Substitutions in an antibody Fv at the C-terminal tail of a sulfur carrier protein

The molybdopterin synthase sulfur carrier subunit from Flavobacterium is a small protein whose C-terminal Gly-Gly tail carries sulfur for molybdopterin synthesis. As a binding site, that tail and the surface beside it pose a mixed chemical problem. The two glycines have no side chains to grip, so an antibody must recognize them largely through backbone and shape. Next to them lie a greasy strand surface and loops bearing polar and charged groups. Both the structures and the binding effects described here were computed, not measured, and experiments could disagree with them.

Target sequence: MTIQIFGNLNDVVNKPFAVTYPVSVGAFKAILLQHFPELRSMSFQIAIDRQMNEDETLLLTENNEIALLPPFSGG

Starting antibody, heavy and light variable domains: VH: EVQLVESGGGLVQPGRSLRLSCAASGFTGDKSYMHWVRQVPGKGLEWVSGIDVDLGIVGYVKSVKGRFTISRDNAKNSLYLQMNSLRAEDTALYYCVKVDLDEDTGRLSASWGQGTLVTVSS VL: DIQMTQSPSTLSASVGDRVTITCRASQSVIDELAWYQQKPGKAPKFLIYKATNLDRGTPSRFSGSGDGTEFSLTISSLQPDDFATYYCLESDSSENTFGQGTKVEIK

Predicted structure:
């Protein structure tokens, strides 16, 4: 399973990192920030199965499609 | 110049469905986002749903998640909002919004339609 | 869920006044903050993106400032065309969230 990285996030999230499933979205974010600390000062969102996700308690499995992307700009 | 024309609004009973359409023309920029934003007459703006045009990734405000579906027909350059299980609190003027990003300069532009009215009442 | 709170809700001012509207986010939105203007019966008009950048159609008397959780829109010398309702919008979260609006009225 591949975690897809979009936009300028590719400049920061540029190496593999290990994730053990199942994992909550919140824990996944923590692992991501541990490996790539520059993300703490960047605006990014996590999409799960092509839908934006705000629920940090949602459990991820190896069957989920995970994407990191810039936020949906409203202006 | 980006032009957006919404249609599909009307008067419906609670529990029924409507499908809103937005015809878009005059695109600019490298990357686009499209949104539905609603406004109860005399009240503030509420973002309802959005789509990343290139990636097809969607988002919803909590109050409509599971009831509304945003979609896009790239061939027709059209945005849709399928609204199921409508409630009185969904009554509003629904705007179609297009945001264009010039990735080279970081410049954003935003275009709004004139809205289509949805009234949910017995 | 991010809450966006604008102050004041209503502001009475005269032509020529310097007007400042604030927008507070319940958590940092970094710089993903826009300002919109809306007149009755009209669609909102885009003013400012990324907290400080004027849209091409925005008169130079408008300016935006702030980052993180505190943002301001300033009109340096209020004109008759500026009596309207102003909304901030955050786009940092998985939803977009408008502030409740600030109505600028003639004194």
């Amino acid at each position: 399973m591949t975690i897809q990285i979009f936009g300028n996030l590719n400049d920061v999230v540029n190496k593999p990192f290990a994730v053990t499933y199942p994992v909550s979205v919140g824990a996944f974010k923590a692992i991501l920030l541990q490996h790539f600390p520059e993300l703490r000062s960047m605006s990014f969102q996590i999409a799960i199965d092509r839908q934006m996700n705000e629920d940090e308690t949602l459990l991820l499995t190896e069957n989920n499609e995970i994407a990191l992307l810039p936020p949906f700009s409203g202006g | 110049e980006v032009q957006l024309v919404e249609s599909g609004g009307g008067l419906v009973q609670p529990g029924r469905s409507l499908r809103l359409s937005c015809a878009a023309s005059g695109f600019t920029g490298d990357k686009s986002y499209m949104h539905w934003v609603r406004q109860v007459p005399g009240k503030g703006l509420e973002w309802v749903s959005g789509i990343d045009v290139d990636l097809g990734i969607v988002g919803y405000v909590k109050s409509v998640k599971g009831r509304f579906t945003i979609s896009r027909d790239n061939a027709k350059n059209s945005l849709y909002l399928q609204m199921n299980s409508l409630r009185a609190e969904d009554t509003a003027l629904y705007y179609c919004v297009k945001v264009d990003l010039d990735e080279d300069t970081g410049r954003l532009s935003a275009s709004w339609g004139q809205g289509t009215l949805v009234t949910v009442s017995s | 869920d991010i809450q966006m709170t604008q102050s004041p809700s209503t502001l009475s001012a005269s032509v020529g006044d310097r007007v400042t509207i604030t927008c507070r986010a319940s958590q940092s939105v970094i710089d993903e903050l826009a300002w919109y203007q809306q007149k009755p019966g009209k669609a909102p008009k885009f003013l400012i993106y990324k907290a400080t950048n004027l849209d091409r159609g925005t008169p130079s008397r408008f300016s935006g400032s702030g980052d993180g959780t505190e943002f301001s829109l300033t009109i340096s010398s209020l004109q008759p065309d500026d009596f309207a309702t102003y909304y901030c919008l955050e786009s940092d979260s998985s939803e977009n969230t408008f502030g409740q609006g600030t109505k600028v009225e003639i004194k």

Residues are numbered sequentially along each chain, not by an antibody scheme. On the target, Phe6, Ala47, Leu69 and Phe72 supply the greasy surface, Arg50 and Glu54 are charged, and Ser73, Gly74 and Gly75 form the tail. Each variant below was compared with the running best, the design with the strongest predicted binding so far, which at first was the starting antibody.

The first variant combined heavy I57E with light L89Q/D92Y, and it was predicted to be severely harmful. Heavy Ile57, in CDR-H2, had rested against target Ala47, Arg50, Gln51, Met52, Leu69 and Phe72. In the third light-chain loop, Leu89 touched Gly74, while Asp92 hydrogen-bonded to Ser43 and, through its backbone, to Gln45. The model could not place the variant reliably, so its new contacts are unknown. A charged glutamate probably suited the greasy surroundings of heavy 57 poorly, but the three substitutions were not separated. The running best was unchanged.

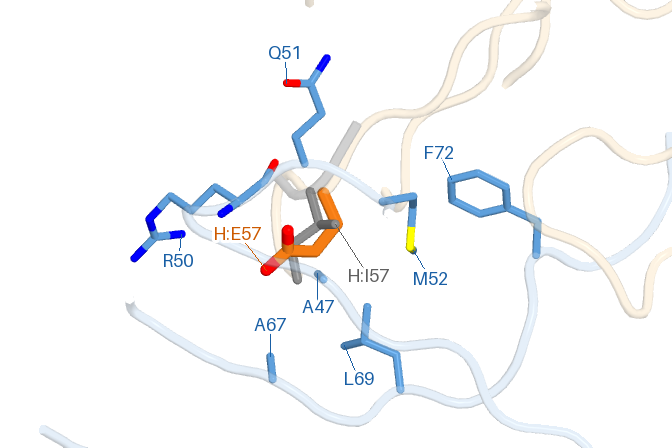
Close-up of heavy I57E, with the old side chain in gray, the new one in orange and target residues including Ala47, Met52, Leu69 and Phe72 in blue. Each close-up shows one of several predicted models, with close polar atoms joined by dashes; some don't hold up in repeat predictions, and the text doesn't count them.

The next variant carried light E32R/D92E, and the calculation favored it, making it the new running best. Light Glu32, in CDR-L1, had touched target Ser43 and Pro71. Arg32 kept the Pro71 contact and hydrogen-bonded to the backbone of Pro71 and Phe72. Glu92 preserved both hydrogen bonds of Asp92 and also rested against Ser43. Elsewhere, heavy Trp47 gained Phe72 and heavy Leu55 gained Leu69, while heavy Ile57 lost Phe72. The added polar contacts of Arg32 may have helped, though this pairing alone could not divide the credit.

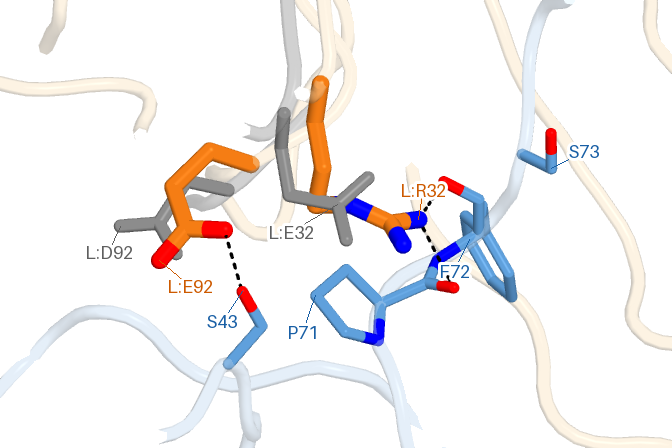
Close-up of light E32R and D92E, with target Ser43, Pro71, Phe72 and Ser73.

Light S91Y, a single substitution in CDR-L3, was expected to reduce affinity greatly. Ser91 had sat against target Ser73; Tyr91 touched both Ser73 and Gly74. Despite that wider contact, heavy Asp52 lost Phe72, heavy Leu55 lost Leu69 and heavy Val99 lost Gly74. The bulk of tyrosine may have disturbed the fit around the tail. The serine was retained.

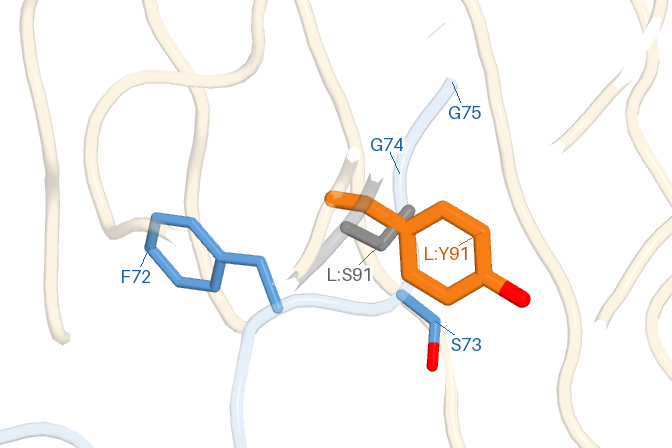
Close-up of light S91Y, with target Phe72, Ser73, Gly74 and Gly75.

In the variant with heavy G50A/L55T and light R32Y, computed binding went down. Heavy Ala50 made firmer contact with target Phe72 than Gly50 had. Heavy Thr55 kept Phe6 and a backbone hydrogen bond to Arg50 but gave up Leu69. Light Tyr32 touched Ser43 and Pro71 without the hydrogen bonds Arg32 had made to the backbone of Pro71 and Phe72. Those lost bonds and the smaller greasy surface at heavy 55 are both plausible causes, and the variant could not tell them apart. None of the three was carried forward.

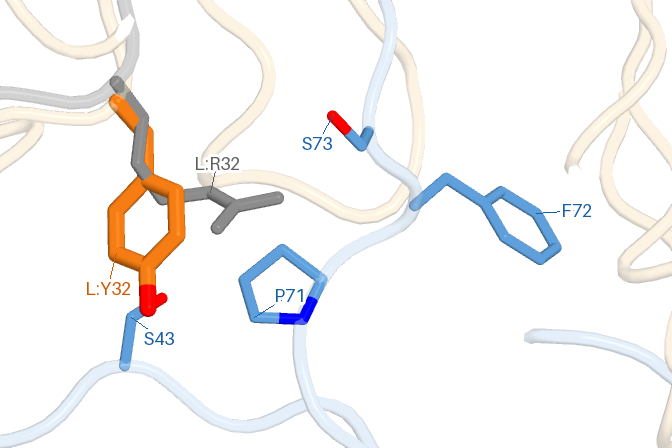
Close-up of light R32Y, with target Ser43, Pro71, Phe72 and Ser73.

Heavy V58T/G59R was then combined with light S93N, and the calculation strongly disfavored the result. Heavy Val58, in CDR-H2, had paired backbone to backbone with target Arg50 and Met52 and lain against Gln51. Its neighbor Gly59 came only slightly near Met52 and Phe72, and light Ser93 had similarly light contact with Gln45, Glu54 and Pro71. With no dependable placement for the variant, the contacts do not show which substitution did the damage. The running best stood.

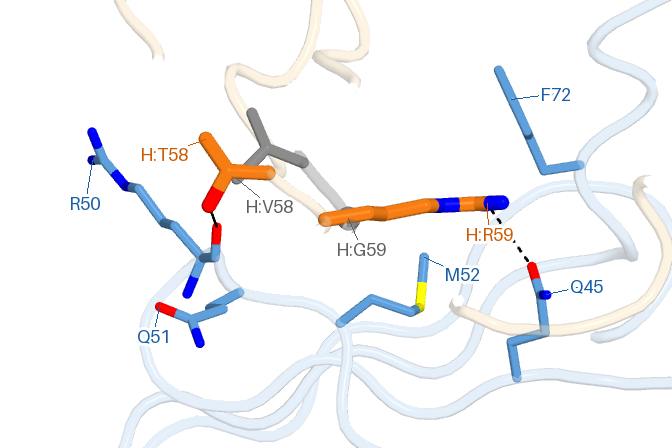
Close-up of heavy V58T and G59R, with target Gln45, Arg50, Gln51, Met52 and Phe72.

Heavy V58P tested the same position alone and was predicted to be very harmful. The backbone pairing with target Met52 survived, but the one with Arg50 and the contact with Gln51 were lost. Heavy Ile57 also let go of Leu69, and heavy Asp52 of Phe72. Proline lacks the backbone N–H of other residues and is rigid, which probably made it a poor match for a strand-like pairing. Val58 stayed.

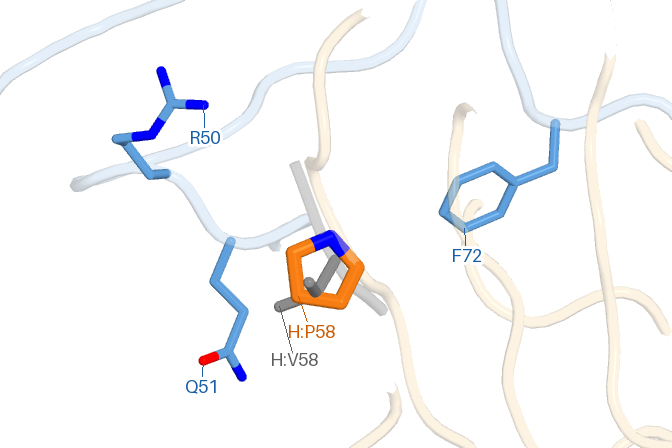
Close-up of heavy V58P, with target Arg50, Gln51 and Phe72.

Heavy I57V was expected to leave affinity essentially unchanged. Val57 kept the contacts of Ile57 with target Ala47, Arg50, Met52 and Leu69, and also reached Phe72. In exchange, light Ser94 lost Gln45 and Met52. Valine is slightly smaller but just as greasy, which may be why the swap was tolerated. With no predicted gain, isoleucine was kept.

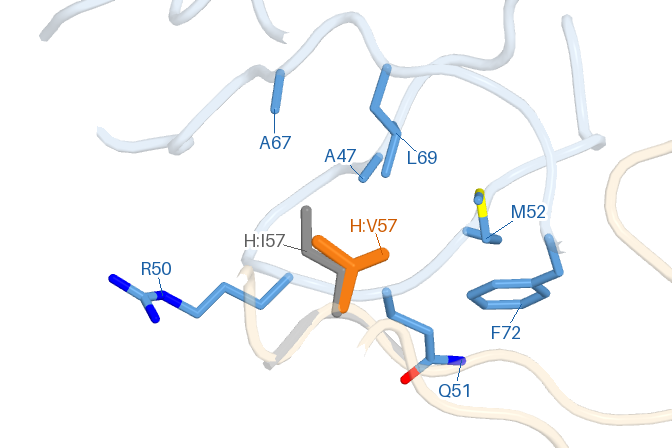
Close-up of heavy I57V, with target residues including Ala47, Arg50, Met52, Leu69 and Phe72.

With heavy D52W, computed binding went down sharply. Asp52, in CDR-H2, had touched target Phe72; Trp52 covered Leu69, Pro70 and Phe72. This larger greasy contact came with losses nearby: heavy Trp47 left Phe72, heavy Leu55 left Leu69 and heavy Leu108 left Gly75. The large ring probably displaced contacts that were already in place. Asp52 was retained.

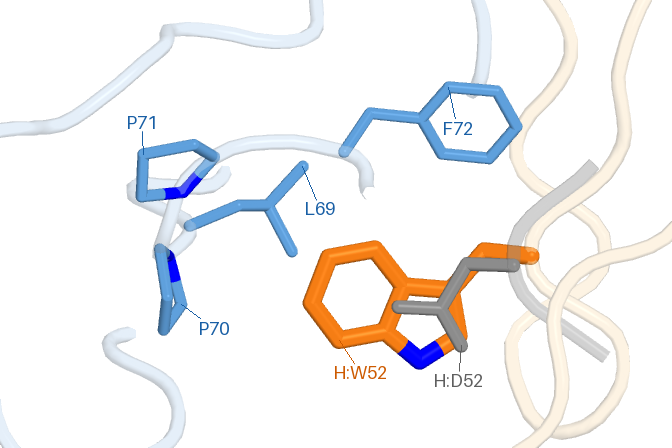
Close-up of heavy D52W, with target Leu69, Pro70, Pro71 and Phe72.

Light S93T/S94D, in CDR-L3, was predicted to be harmful. Light Thr93 kept only a slight contact with target Gln45. Ser94 had touched Gln45, Met52 and Glu54 and hydrogen-bonded to Glu54; Asp94 touched Asn53 and Glu54 and hydrogen-bonded to the backbone of Glu54. It also brought a negative charge close to Glu54, and this repulsion may have contributed, although the two substitutions were tested together. Neither was kept.

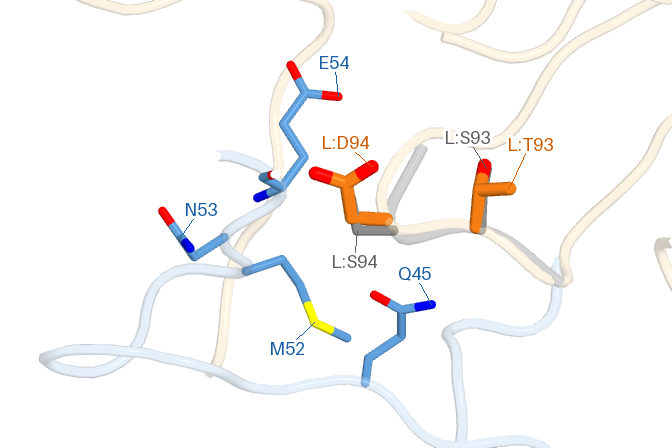
Close-up of light S93T and S94D, with target Gln45, Met52, Asn53 and Glu54.

Heavy I57N, made alone, was strongly disfavored by the calculation. Ile57 had been in contact with target Ala47, Arg50, Met52 and Leu69, and the model offered no trustworthy arrangement for the asparagine variant. Asparagine is polar and cannot replace the greasy contact of isoleucine, which is the likeliest reason. The running best was again unchanged.

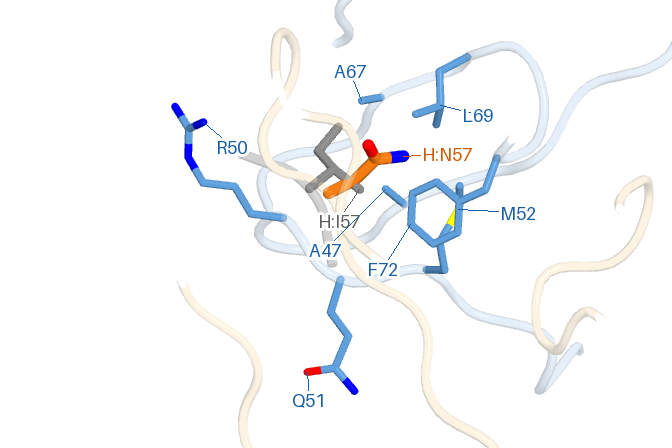
Close-up of heavy I57N, laid onto the pose of the earlier design, with target residues including Ala47, Met52, Leu69 and Phe72.

Light N96L, in CDR-L3, was expected to enhance affinity, and the variant became the running best. Asn96 had hydrogen-bonded to the backbone of target Gly74. Leu96 gave up that bond and rested against Phe72 instead. Light Tyr49 gained contact with Gly75, and light Lys50 gained a backbone-to-backbone hydrogen bond with it. A greasy side chain facing an aromatic one is a sensible match, and here the substitution stood alone.

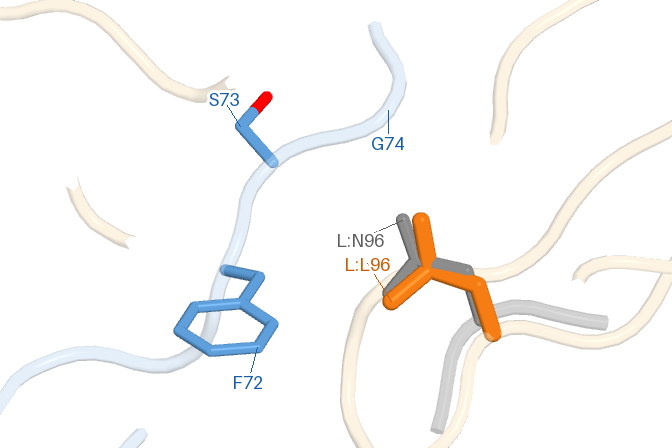
Close-up of light N96L, with target Phe72, Ser73 and Gly74.

The variant with light R32G/E92F was predicted to be severely harmful. Gly32 had no lasting contact with the target, so the hydrogen bonds to the backbone of Pro71 and Phe72 disappeared. Phe92 touched target Ser43 but no longer hydrogen-bonded to it, though its backbone still bonded to Gln45. The newly gained contacts of light Tyr49 and Lys50 with Gly75 were lost too. Missing polar contacts at both positions fit the result, but their shares are unknown. Arg32 and Glu92 remained.

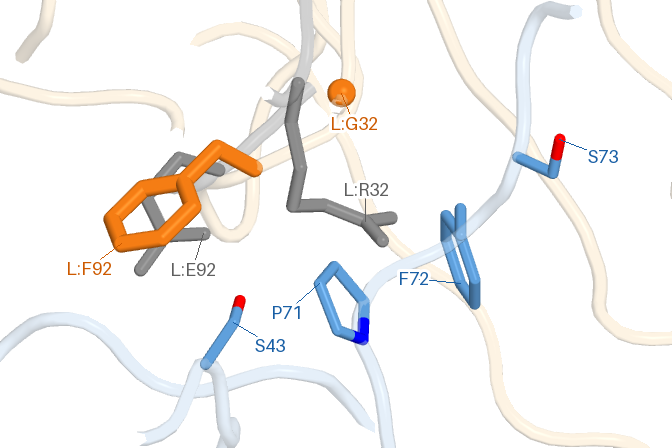
Close-up of light R32G and E92F, with target Ser43, Pro71, Phe72 and Ser73.

Light R32E restored the original residue at this position by itself, and computed binding went down. Glu32 only grazed target Ser43, whereas Arg32 had touched Pro71 and hydrogen-bonded to the backbone of Pro71 and Phe72. The Lys50 bond to Gly75 was lost as well. Losing the arginine's polar contacts probably explains much of the drop. Arg32 was kept.

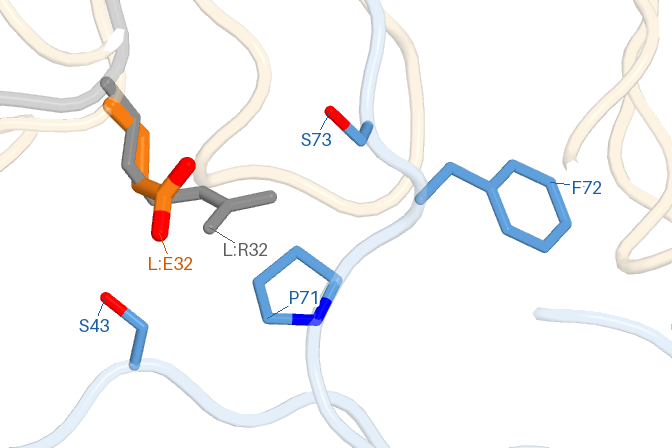
Close-up of light R32E, with target Ser43, Pro71, Phe72 and Ser73.

Heavy S32T was next combined with light I30R/S93L, and the calculation favored the variant, which replaced the running best. Light Ile30, in CDR-L1, had only brushed target Ser43. Arg30 hydrogen-bonded to the backbone of Arg40, Ser41 and Met42 and lay against Ser41 and Met42. Heavy residue 32 had no lasting target contact before or after, and light Leu93 stayed at the margin near Gln45 and Pro71. Heavy Ile57 regained Phe72. The new contacts point toward Arg30, but no variant isolated it.

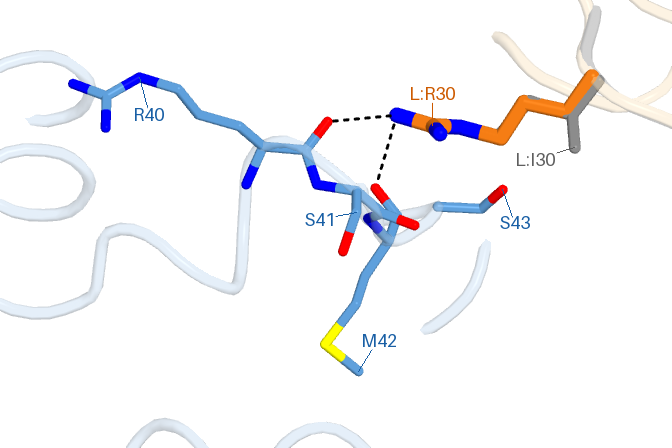
Close-up of light I30R, with target Arg40, Ser41, Met42 and Ser43.

Light R30F/R32E was disfavored by the calculation. Phe30 still touched target Ser41 and Met42 but made none of the hydrogen bonds of Arg30. Glu32 again came only slightly near Ser43, and light Ser91 lost its hydrogen bond to the backbone of Gly74. Since R32E alone had already been predicted to be harmful, the share due to Phe30 is uncertain. Both arginines stayed.

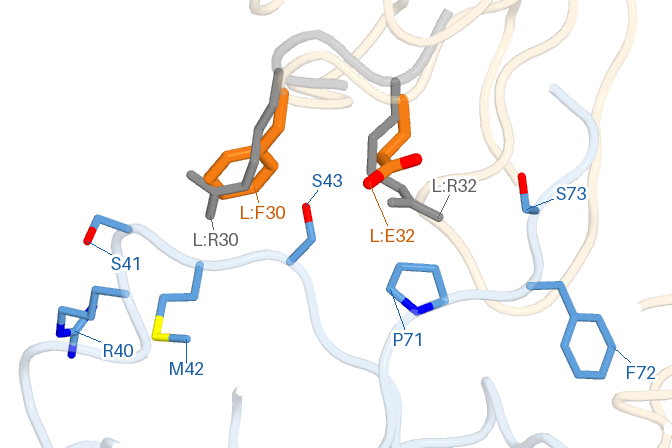
Close-up of light R30F and R32E, with target residues including Ser41, Met42, Pro71 and Phe72.

A variant with light A34N/L89I/E92Q was expected to reduce affinity greatly. Asn34 gained a hydrogen bond to the backbone of target Gly75, but Ile89 lost the contact Leu89 had made with Gly74. Gln92 touched and hydrogen-bonded to Gln45 instead of bonding to Ser43. On the heavy chain, the hydrogen bond of His35 moved from the backbone of Ser73 to that of Gly74, and Tyr33 exchanged Ser73 for Gly74. The tail may therefore have shifted in its groove, but the cause cannot be assigned to one substitution. The running best held.

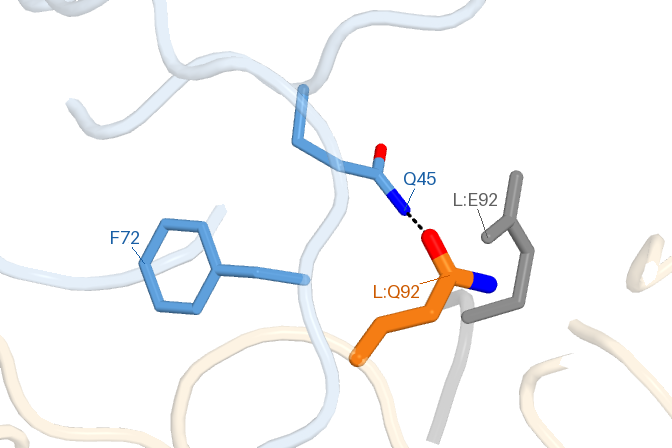
Close-up of light E92Q, with the old binder laid onto the new pose and target Gln45 and Phe72 shown.

Light E92R, made alone, was predicted to be very harmful. Arg92 kept the backbone hydrogen bond to target Gln45 but lost the side chain's bond to Ser43. Light Arg30 lost its bond to the backbone of Met42, light Ser91 its bond to the backbone of Gly74, and heavy Ile57 its contact with Phe72. Reversing the charge at 92 probably upset this corner of the interface. Glu92 was retained.

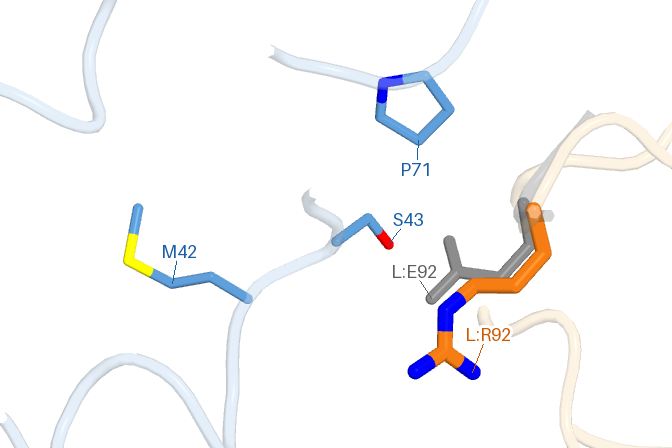
Close-up of light E92R, with target Met42, Ser43 and Pro71.

The overall best design therefore carried heavy S32T and light I30R/E32R/D92E/S93L/N96L, and its predicted binding was far stronger than that of the starting antibody.

Final antibody, heavy and light variable domains: VH: EVQLVESGGGLVQPGRSLRLSCAASGFTGDKTYMHWVRQVPGKGLEWVSGIDVDLGIVGYVKSVKGRFTISRDNAKNSLYLQMNSLRAEDTALYYCVKVDLDEDTGRLSASWGQGTLVTVSS VL: DIQMTQSPSTLSASVGDRVTITCRASQSVRDRLAWYQQKPGKAPKFLIYKATNLDRGTPSRFSGSGDGTEFSLTISSLQPDDFATYYCLESELSELTFGQGTKVEIK

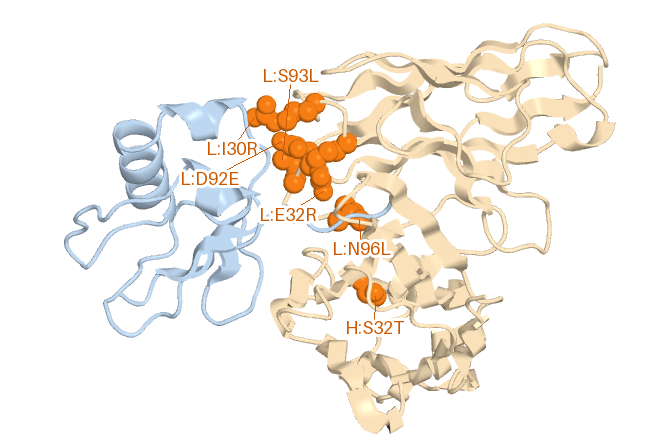
The whole final complex, with the target in pale blue, the binder in pale orange and the side chains that differ from the start as orange spheres.

Taken together, the predictions favor a binder that meets this target's greasy strand surface with greasy side chains and its exposed backbone with polar ones. Heavy 57 wants a branched aliphatic residue: isoleucine and valine were equivalent, asparagine alone was strongly disfavored, and glutamate failed in a combination. Heavy 58 should preserve backbone pairing with target Arg50 and Met52, so proline is to be avoided. Heavy 52 did not accept tryptophan, and light 91, beside the tail, did not accept tyrosine; added bulk there seems costly even when it adds contact.

On the light chain, arginine at 32 suits the backbone of target Pro71 and Phe72, and leucine at 96 suits the ring of Phe72. Glutamate at 92 is favored for its bond to Ser43; arginine alone was strongly disfavored there, and the tyrosine, phenylalanine and glutamine variants also did badly, though always alongside other substitutions. Arginine at 30 looks useful against the backbone from Arg40 to Met42, but was never tested alone. More tentatively, leucine at light 89 appears worth keeping against Gly74, and further negative charge near Glu54 is best avoided.